User: What surface does this minibinder cover on its target, a GIY-YIG domain-containing protein from Paenibacillaceae?

Target, possibly a single domain: MNQSEGHLQSIVNIYLSRIANLNVKHESYLIRTLREIKSEKQSWNHHPGIYYFVQNDVIKYVGKANLDTGLRRRIYNQIEAFGEVDRWDTVIKDDSVTCGMIVFPSDDWQWIATLELLLIEKLRPEYNKRLP

Starting binder, 77 residues: NSGRRKMTKEELEKYFRFVGETFKEISKDYSPEERKEGIENMKKLLAEQYEKHPEDDLNKEDLNELLDMFEEIVNSQ

Predicted complex (target, then binder):
């Protein structure tokens, strides 16, 4: 199974090519950088979208943010969580780990939710347990 | 979930067809066993997504029809 960031991007490209007039923004940050810029305004803060964590070119987790929550709240909840998932700290404490983002301009939440499901099924990330 | 508008059945049909066509493409390299498992996984995930949002007015018969359509699309030529 190819769990690389390049493979994730290829799936995203296939998905987005089927949606007319949708312009997403791609962002990627080291987790260390995200902690450093937490108090600063970022263009993606209140946008919906997909986020994912990459460790040694392996997708470790894929998640989504709805419009009423936003990427900032979801991402910082994940990187600041205590004790939620055994060994999750081995990912978020690794200085080389990145958080990638696919920032949607606005939301029909169905497109974002569907993309998340497709990514989880195809990539089978270690920290995505069976979805509810 | 607050602020989320209710989807019509026609809109849901478009989404299920869209996800079916996309999954068909990204699963082209699956073995027969992987494809069968992937279809069942996707159907479960889709069903769970809509069960969590009961305000969408989607009865069980309609949901099952949509899931069947997804599977038919994935298995189509």
């Amino acid at each position: 199974m190819n769990q690389s960031e390049g493979h994730l991007q290829s799936i995203v490209n296939i998905y987005l090519s089927r949606i007319a007039n949708l312009n997403v923004k791609h962002e990627s940050y080291l987790i260390r950088t995200l902690r450093e810029i937490k108090s600063e305004k970022q263009s993606w803060n209140h946008h919906p979208g997909i986020y994912y964590f990459v460790q040694n070119d392996v997708i470790k987790y894929v998640g989504k943010a709805n419009l009423d929550t936003g990427l900032r709240r979801r991402i910082y909840n994940q990187i600041e969580a205590f004790g939620e998932v055994d060994r999750w700290d081995t990912v978020i404490k690794d200085d080389s780990v990145t958080c990638g983002m696919i920032v949607f301009p606005s939301d029909d939440w169905q497109w974002i939710a569907t993309l998340e499901l497709l990514l989880i099924e195809k990539l089978r990330p270690e920290y995505n347990k069976r979805l509810p | 979930n607050s602020g989320r508008r209710k989807m019509t059945k026609e809109e849901l049909e478009k989404y299920f067809r869209f996800v079916g066509e996309t999954f068909k493409e990204i699963s082209k390299d699956y073995s027969p066993e992987e494809r069968k498992e992937g279809i069942e996984n996707m159907k479960k995930l889709l069903a769970e997504q809509y069960e969590k949002h009961p305000e969408d007015d989607l009865n069980k018969e309609d949901l099952n029809e949509l899931l069947d359509m997804f599977e038919e699309i994935v298995n189509s030529q």

Expert: It covers a mostly helical face. The target's I11, I14, Y15, W111, L117 and L118 form a hydrophobic patch, with W109 and Q110 on one side and the charged E121, K122 and R124 on another. The binder meets it with its first two helices and nearby loops. All structures and outcomes here are computed, with nothing measured in a lab.

User: In the first trial, does changing the binder's D to T at position 56 make the association less stable?

Expert: No, predicted stability is about the same. This loop aspartate has no lasting target contact, and threonine only grazes the target's W109. The starting design remains the reference, the best design so far, on which each trial builds.

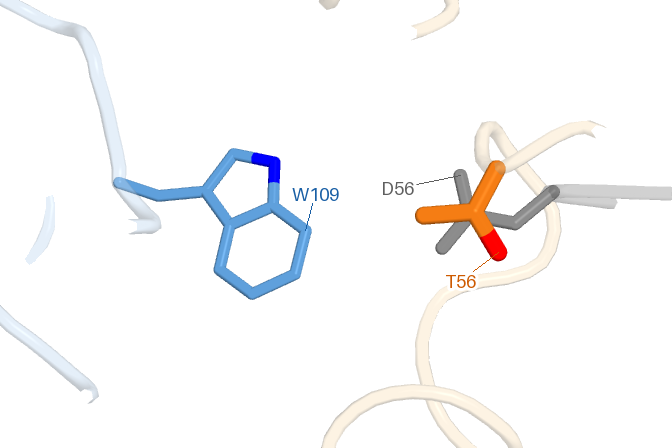
D to T at position 56 beside target W109, with the old side chain gray, the new one orange and target residues blue. Only one of the repeated predictions is pictured each time, with dashes for its possible hydrogen bonds; the description keeps to bonds found in a majority of the models.

User: Would it bind better or worse with Y to F at position 50 and K to P at position 60?

Expert: Better, by prediction, and this becomes the reference. In helix 2, Y50 touches and hydrogen-bonds to the target's Q110, while F50, lacking the hydroxyl, has no consistent partner in this model. Position 60, in helix 3, has none before or after. The contacts do not explain the gain, and neither change can be credited alone.

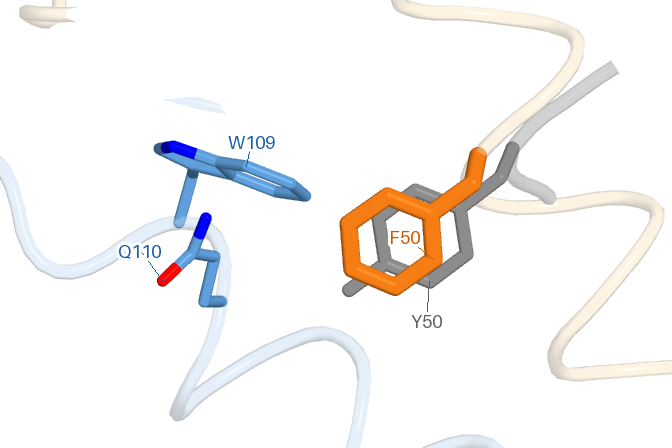
Y to F at position 50, with target W109 and Q110.

User: Predict what R to H at position 4 and F to A at position 23 do to target engagement.

Expert: Far weaker engagement is predicted, so the reference stays. Either residue at loop position 4 rests against the target's W109. In helix 1, F23 lies against the target's L118 and E121, whereas alanine hardly reaches L118. Lost hydrophobic bulk is the likely cause, though the changes are not separated.

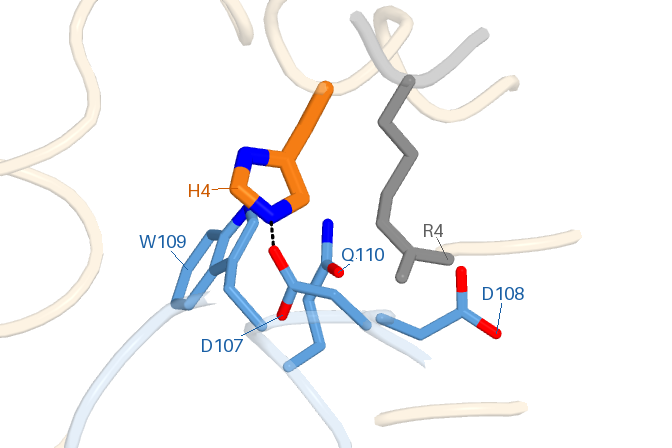
R to H at position 4, with target D107, D108, W109 and Q110.

User: Does E to N at position 25 destabilize the association?

Expert: Yes, the modelled association is less stable, and E25 stays. From helix 1, glutamate touches the target's I14 and forms a salt bridge with its R18. The shorter, neutral asparagine only brushes both, and the binder's I26 also loses I14. Reach and charge probably both matter.

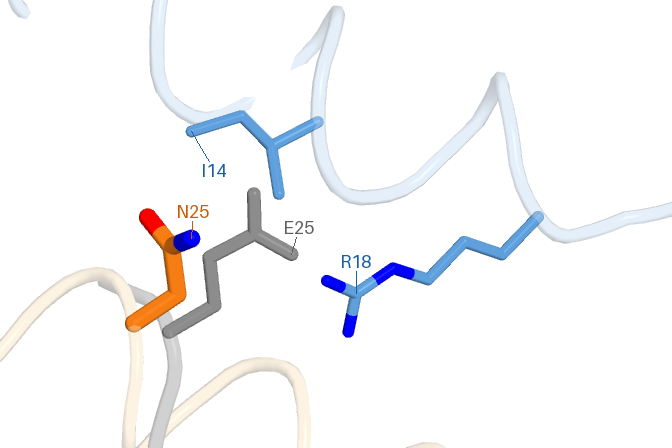
E to N at position 25, with target I14 and R18.

User: Is binding better or worse after Q to E at position 49?

Expert: Better, the prediction says, and the change is kept. Glutamine in helix 2 sits against the target's W109 and A113. Glutamate keeps those contacts, adds L117 and forms a salt bridge with the target's K64. That pairing seems to outweigh two like-charge approaches: binder E49 near target E116, and binder K52 near target K64.

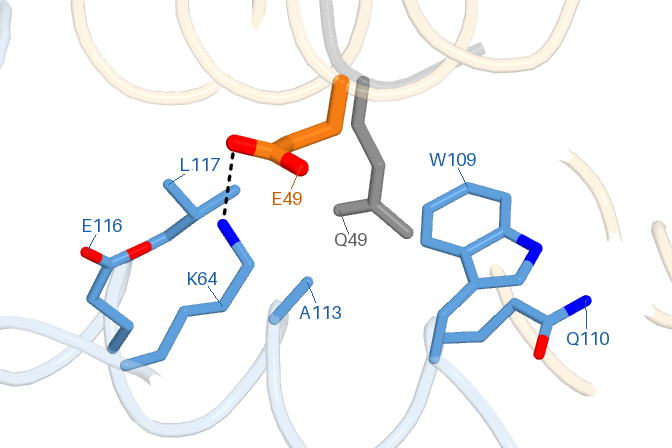
Q to E at position 49, with target K64, W109, A113, E116 and L117.

User: What happens to engagement with G to H at position 38 and H to F at position 53?

Expert: It is expected to weaken, so neither is kept. G38 in helix 2 scarcely meets the target's E121, while histidine hydrogen-bonds to both E121 and R124. However, loop residue 53 loses its contact with target W109, the binder's Y15 loses hydrogen bonds to target Q110 and T114, and its T22 leaves target R18. Those losses may outweigh the new bonds.

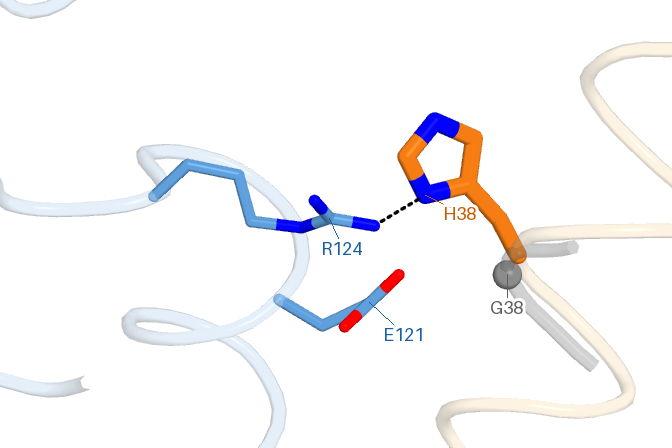
G to H at position 38, with target E121 and R124.

User: Does Y to H at position 15 of the binder make the association less stable?

Expert: No, it is predicted to be more stable, giving a new reference. Like tyrosine, this helix 1 histidine touches the target's Q110 and W111 and hydrogen-bonds to T114 and the Q110 backbone. It also nestles against T114 and adds a hydrogen bond to W111.

Nearby, the binder's R5 gains backbone hydrogen bonds with target W109 and Q110, and its M7 reaches W111. Binder K52 is no longer close to target K64, although binder T22 loses target R18. The smaller polar ring may let the neighboring loop settle closer.

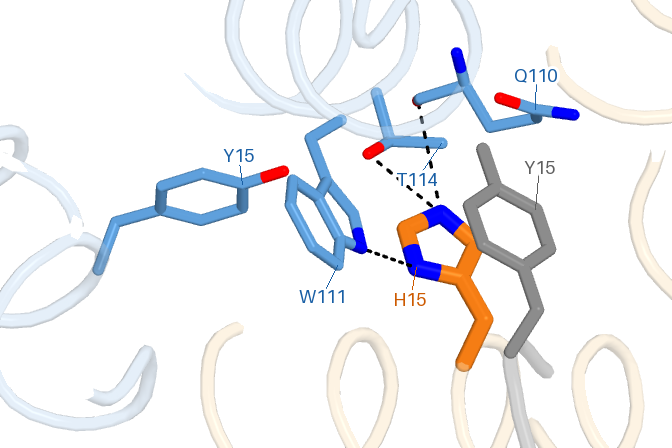
Y to H at binder position 15, with the target's own Y15, Q110, W111 and T114.

User: Would T to V at position 22 with N to R at position 41 bind better or worse?

Expert: Better, as modelled, and both join the reference. In helix 1, valine meets the target's Y15 and L118 as threonine does, but puts a methyl in place of a hydroxyl at that hydrophobic patch. In helix 2, arginine turns a hydrogen bond with target E121 into a salt bridge, despite approaching the target's positive R124. Either change, or both, could be responsible.

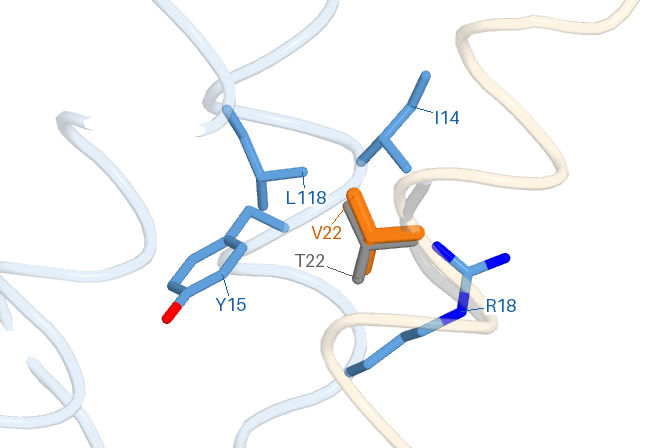
T to V at position 22, with target I14, Y15, R18 and L118.

User: Predict the consequence of R to F at position 4 for engagement.

Expert: Probably no change in predicted engagement, so R4 stays. In the reference it lies against the target's W109 and forms a salt bridge with D107. Phenylalanine gives up the bridge but keeps W109 and adds target N66, perhaps an even trade.

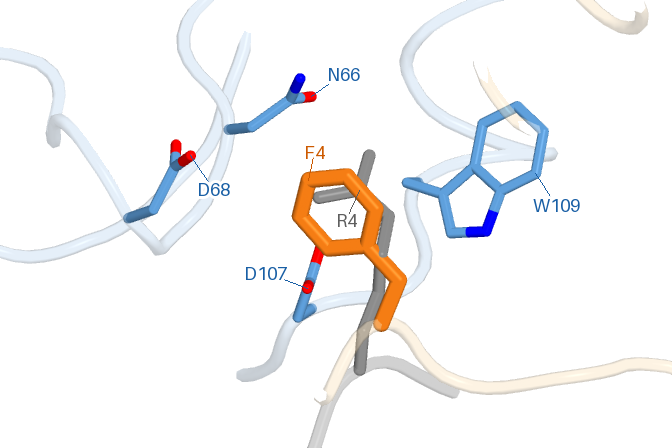
R to F at position 4, with target N66, D68, D107 and W109.

User: Do R to Y at position 4 and K to Y at position 6 make the complex less stable?

Expert: No, computed stability is similar, and the reference stands. Y4 loses the salt bridge and only skims the target's N66, D68, D107 and W109. Position 6 grazes target Q110 either way. These loop side chains seem to contribute little.

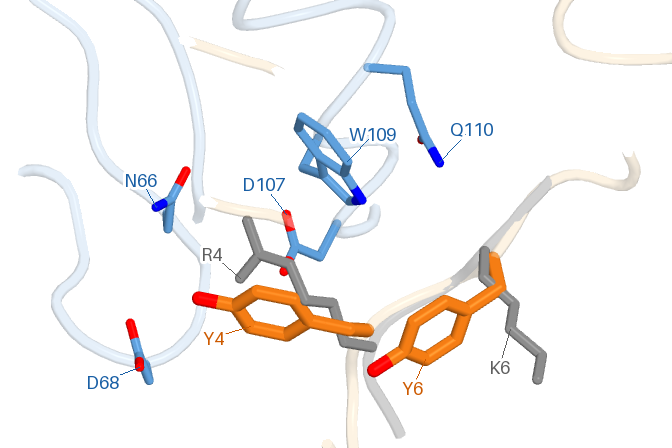
R to Y at position 4 and K to Y at position 6, with target N66, D68, D107, W109 and Q110.

User: Better or worse binding after E to W at position 49 and F to V at position 50?

Expert: Far worse, by prediction, and both are dropped. Tryptophan spreads over the target's W109, Q110, A113 and T114 but cannot form the salt bridge to K64. F50, which in the current reference lies against target W109, Q110 and T114, gives way to a valine with no lasting contact. The binder's R4, M7 and M42 also lose target D107, W111 and L117, respectively. Lost charge pairing and redistributed bulk may both contribute.

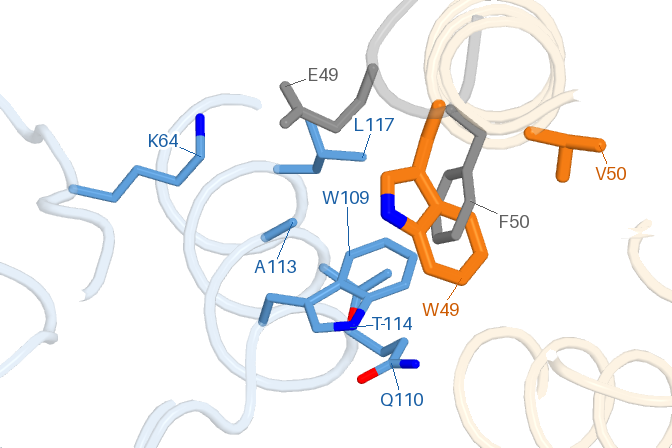
E to W at position 49 and F to V at position 50, with target K64, W109, Q110, A113, T114 and L117.

User: How does engagement respond to F to H at position 23 and F to Y at position 50?

Expert: It is expected to stay much the same, leaving the reference in place. H23 preserves the contacts with target L118 and E121 and adds a hydrogen bond to E121, suggesting that another ring can fill this space. Y50 keeps target W109 but loses Q110 and T114. Meanwhile, binder E49 reaches target L117, binder D56 hydrogen-bonds to W109, and binder K52 nears target K64. Gains and losses may cancel.

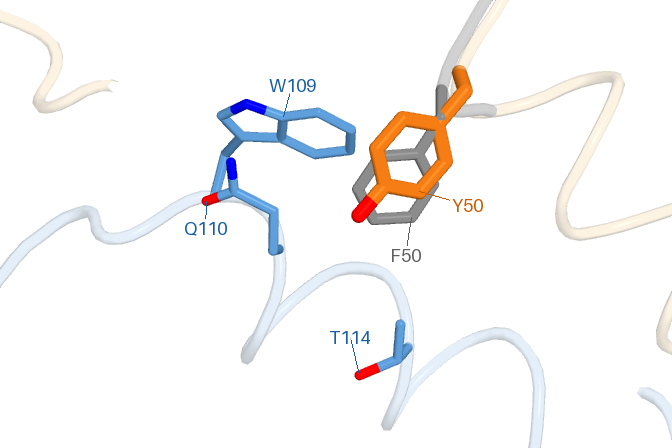
F to Y at position 50, with target W109, Q110 and T114.

User: Does R to N at position 4 lower the stability of the association?

Expert: No, predicted stability is about level, and the reference is unchanged. Asparagine loses both the salt bridge to target D107 and the contact with W109, which suggests that neither is essential.

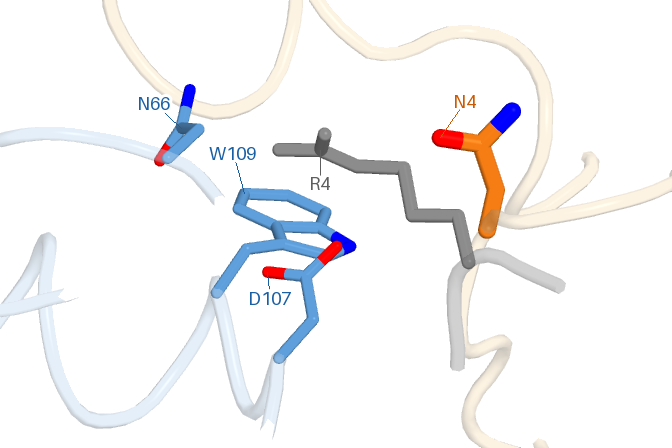
R to N at position 4, with target N66, D107 and W109.

User: Would it bind better or worse with K to A at position 28 and L to G at position 45?

Expert: Neither, predicted binding is similar, and the pair is not adopted. Loop position 28 has no regular target partner in either form. L45 in helix 2 leans on the target's L117, which glycine hardly reaches, and binder R4 loses its bridge to target D107. The binder's M42 and L46 also cover L117, perhaps making L45 dispensable.

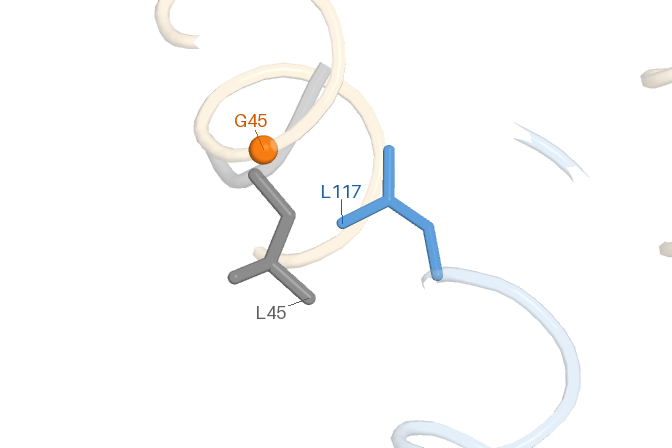
L to G at position 45, with target L117.

User: Predict the effect of H to D at position 15 on engagement.

Expert: Much weaker engagement is predicted, so H15 stays. Aspartate still touches the target's Q110, but loses contact with W111 and T114, along with the hydrogen bonds to T114 and the Q110 backbone. Binder M7 and R4 lose target W111 and D107, respectively. A short, charged side chain seems unable to replace a ring that both fills this site and donates hydrogen bonds.

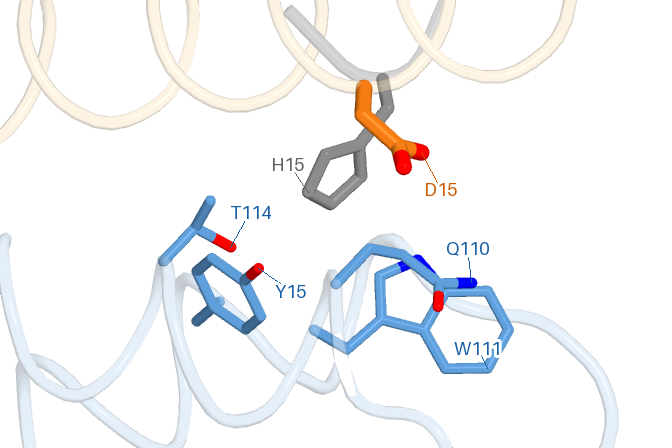
H to D at binder position 15, with target Y15, Q110, W111 and T114.

User: Does F to H at position 50 make the association less stable?

Expert: Yes, it is modelled as less stable, and F50 stays. Histidine keeps the target's W109 but loses Q110 and T114. Binder M7 also loses target W111, and binder K52 approaches target K64. This site appears to prefer the larger, less polar ring.

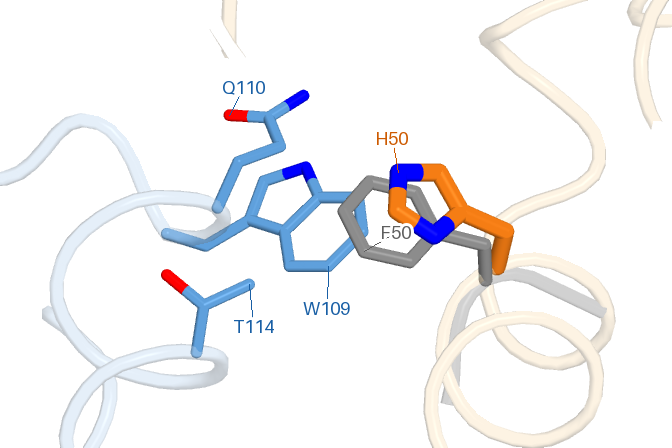
F to H at position 50, with target W109, Q110 and T114.

User: Which design is best overall, and what does this target want from a binder?

Expert: The best is the reference carrying H15, V22, R41, E49, F50 and P60. It is predicted to bind far better than the start, with a confidently modelled interface.

Final binder: NSGRRKMTKEELEKHFRFVGEVFKEISKDYSPEERKEGIERMKKLLAEEFEKHPEDDLNPEDLNELLDMFEEIVNSQ

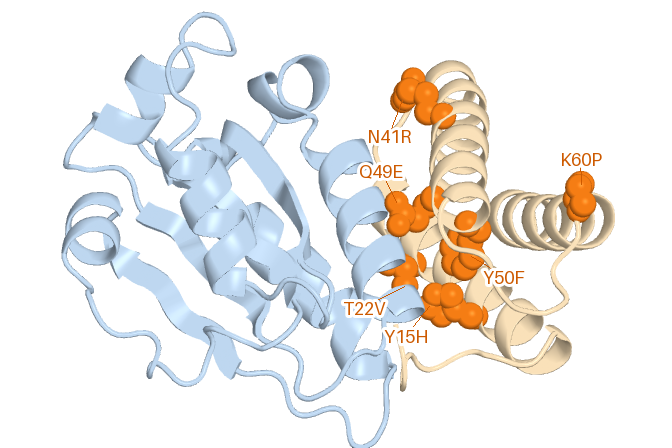
The whole final complex, with the target pale blue, the binder pale orange and side chains that differ from the start as orange spheres.

The predictions favor hydrophobic cover of the target's helical patch, supplied by the binder's F18, V19, V22, F23, I26, M42 and L46. They favor a hydrogen-bonding ring at binder position 15, where histidine beats tyrosine, and phenylalanine over histidine at 50. Around that core, they favor glutamates at 25 and 49 facing the target's R18 and K64. Arginine at 41, facing target E121, is supported only together with V22, as P60 is only with F50.

They argue against aspartate at 15 and asparagine at 25, and against the pairs H4 with A23, H38 with F53, and W49 with V50. Position 4 tolerates varied side chains, and the changes tried at 6, 28, 45 and 56 make little predicted difference.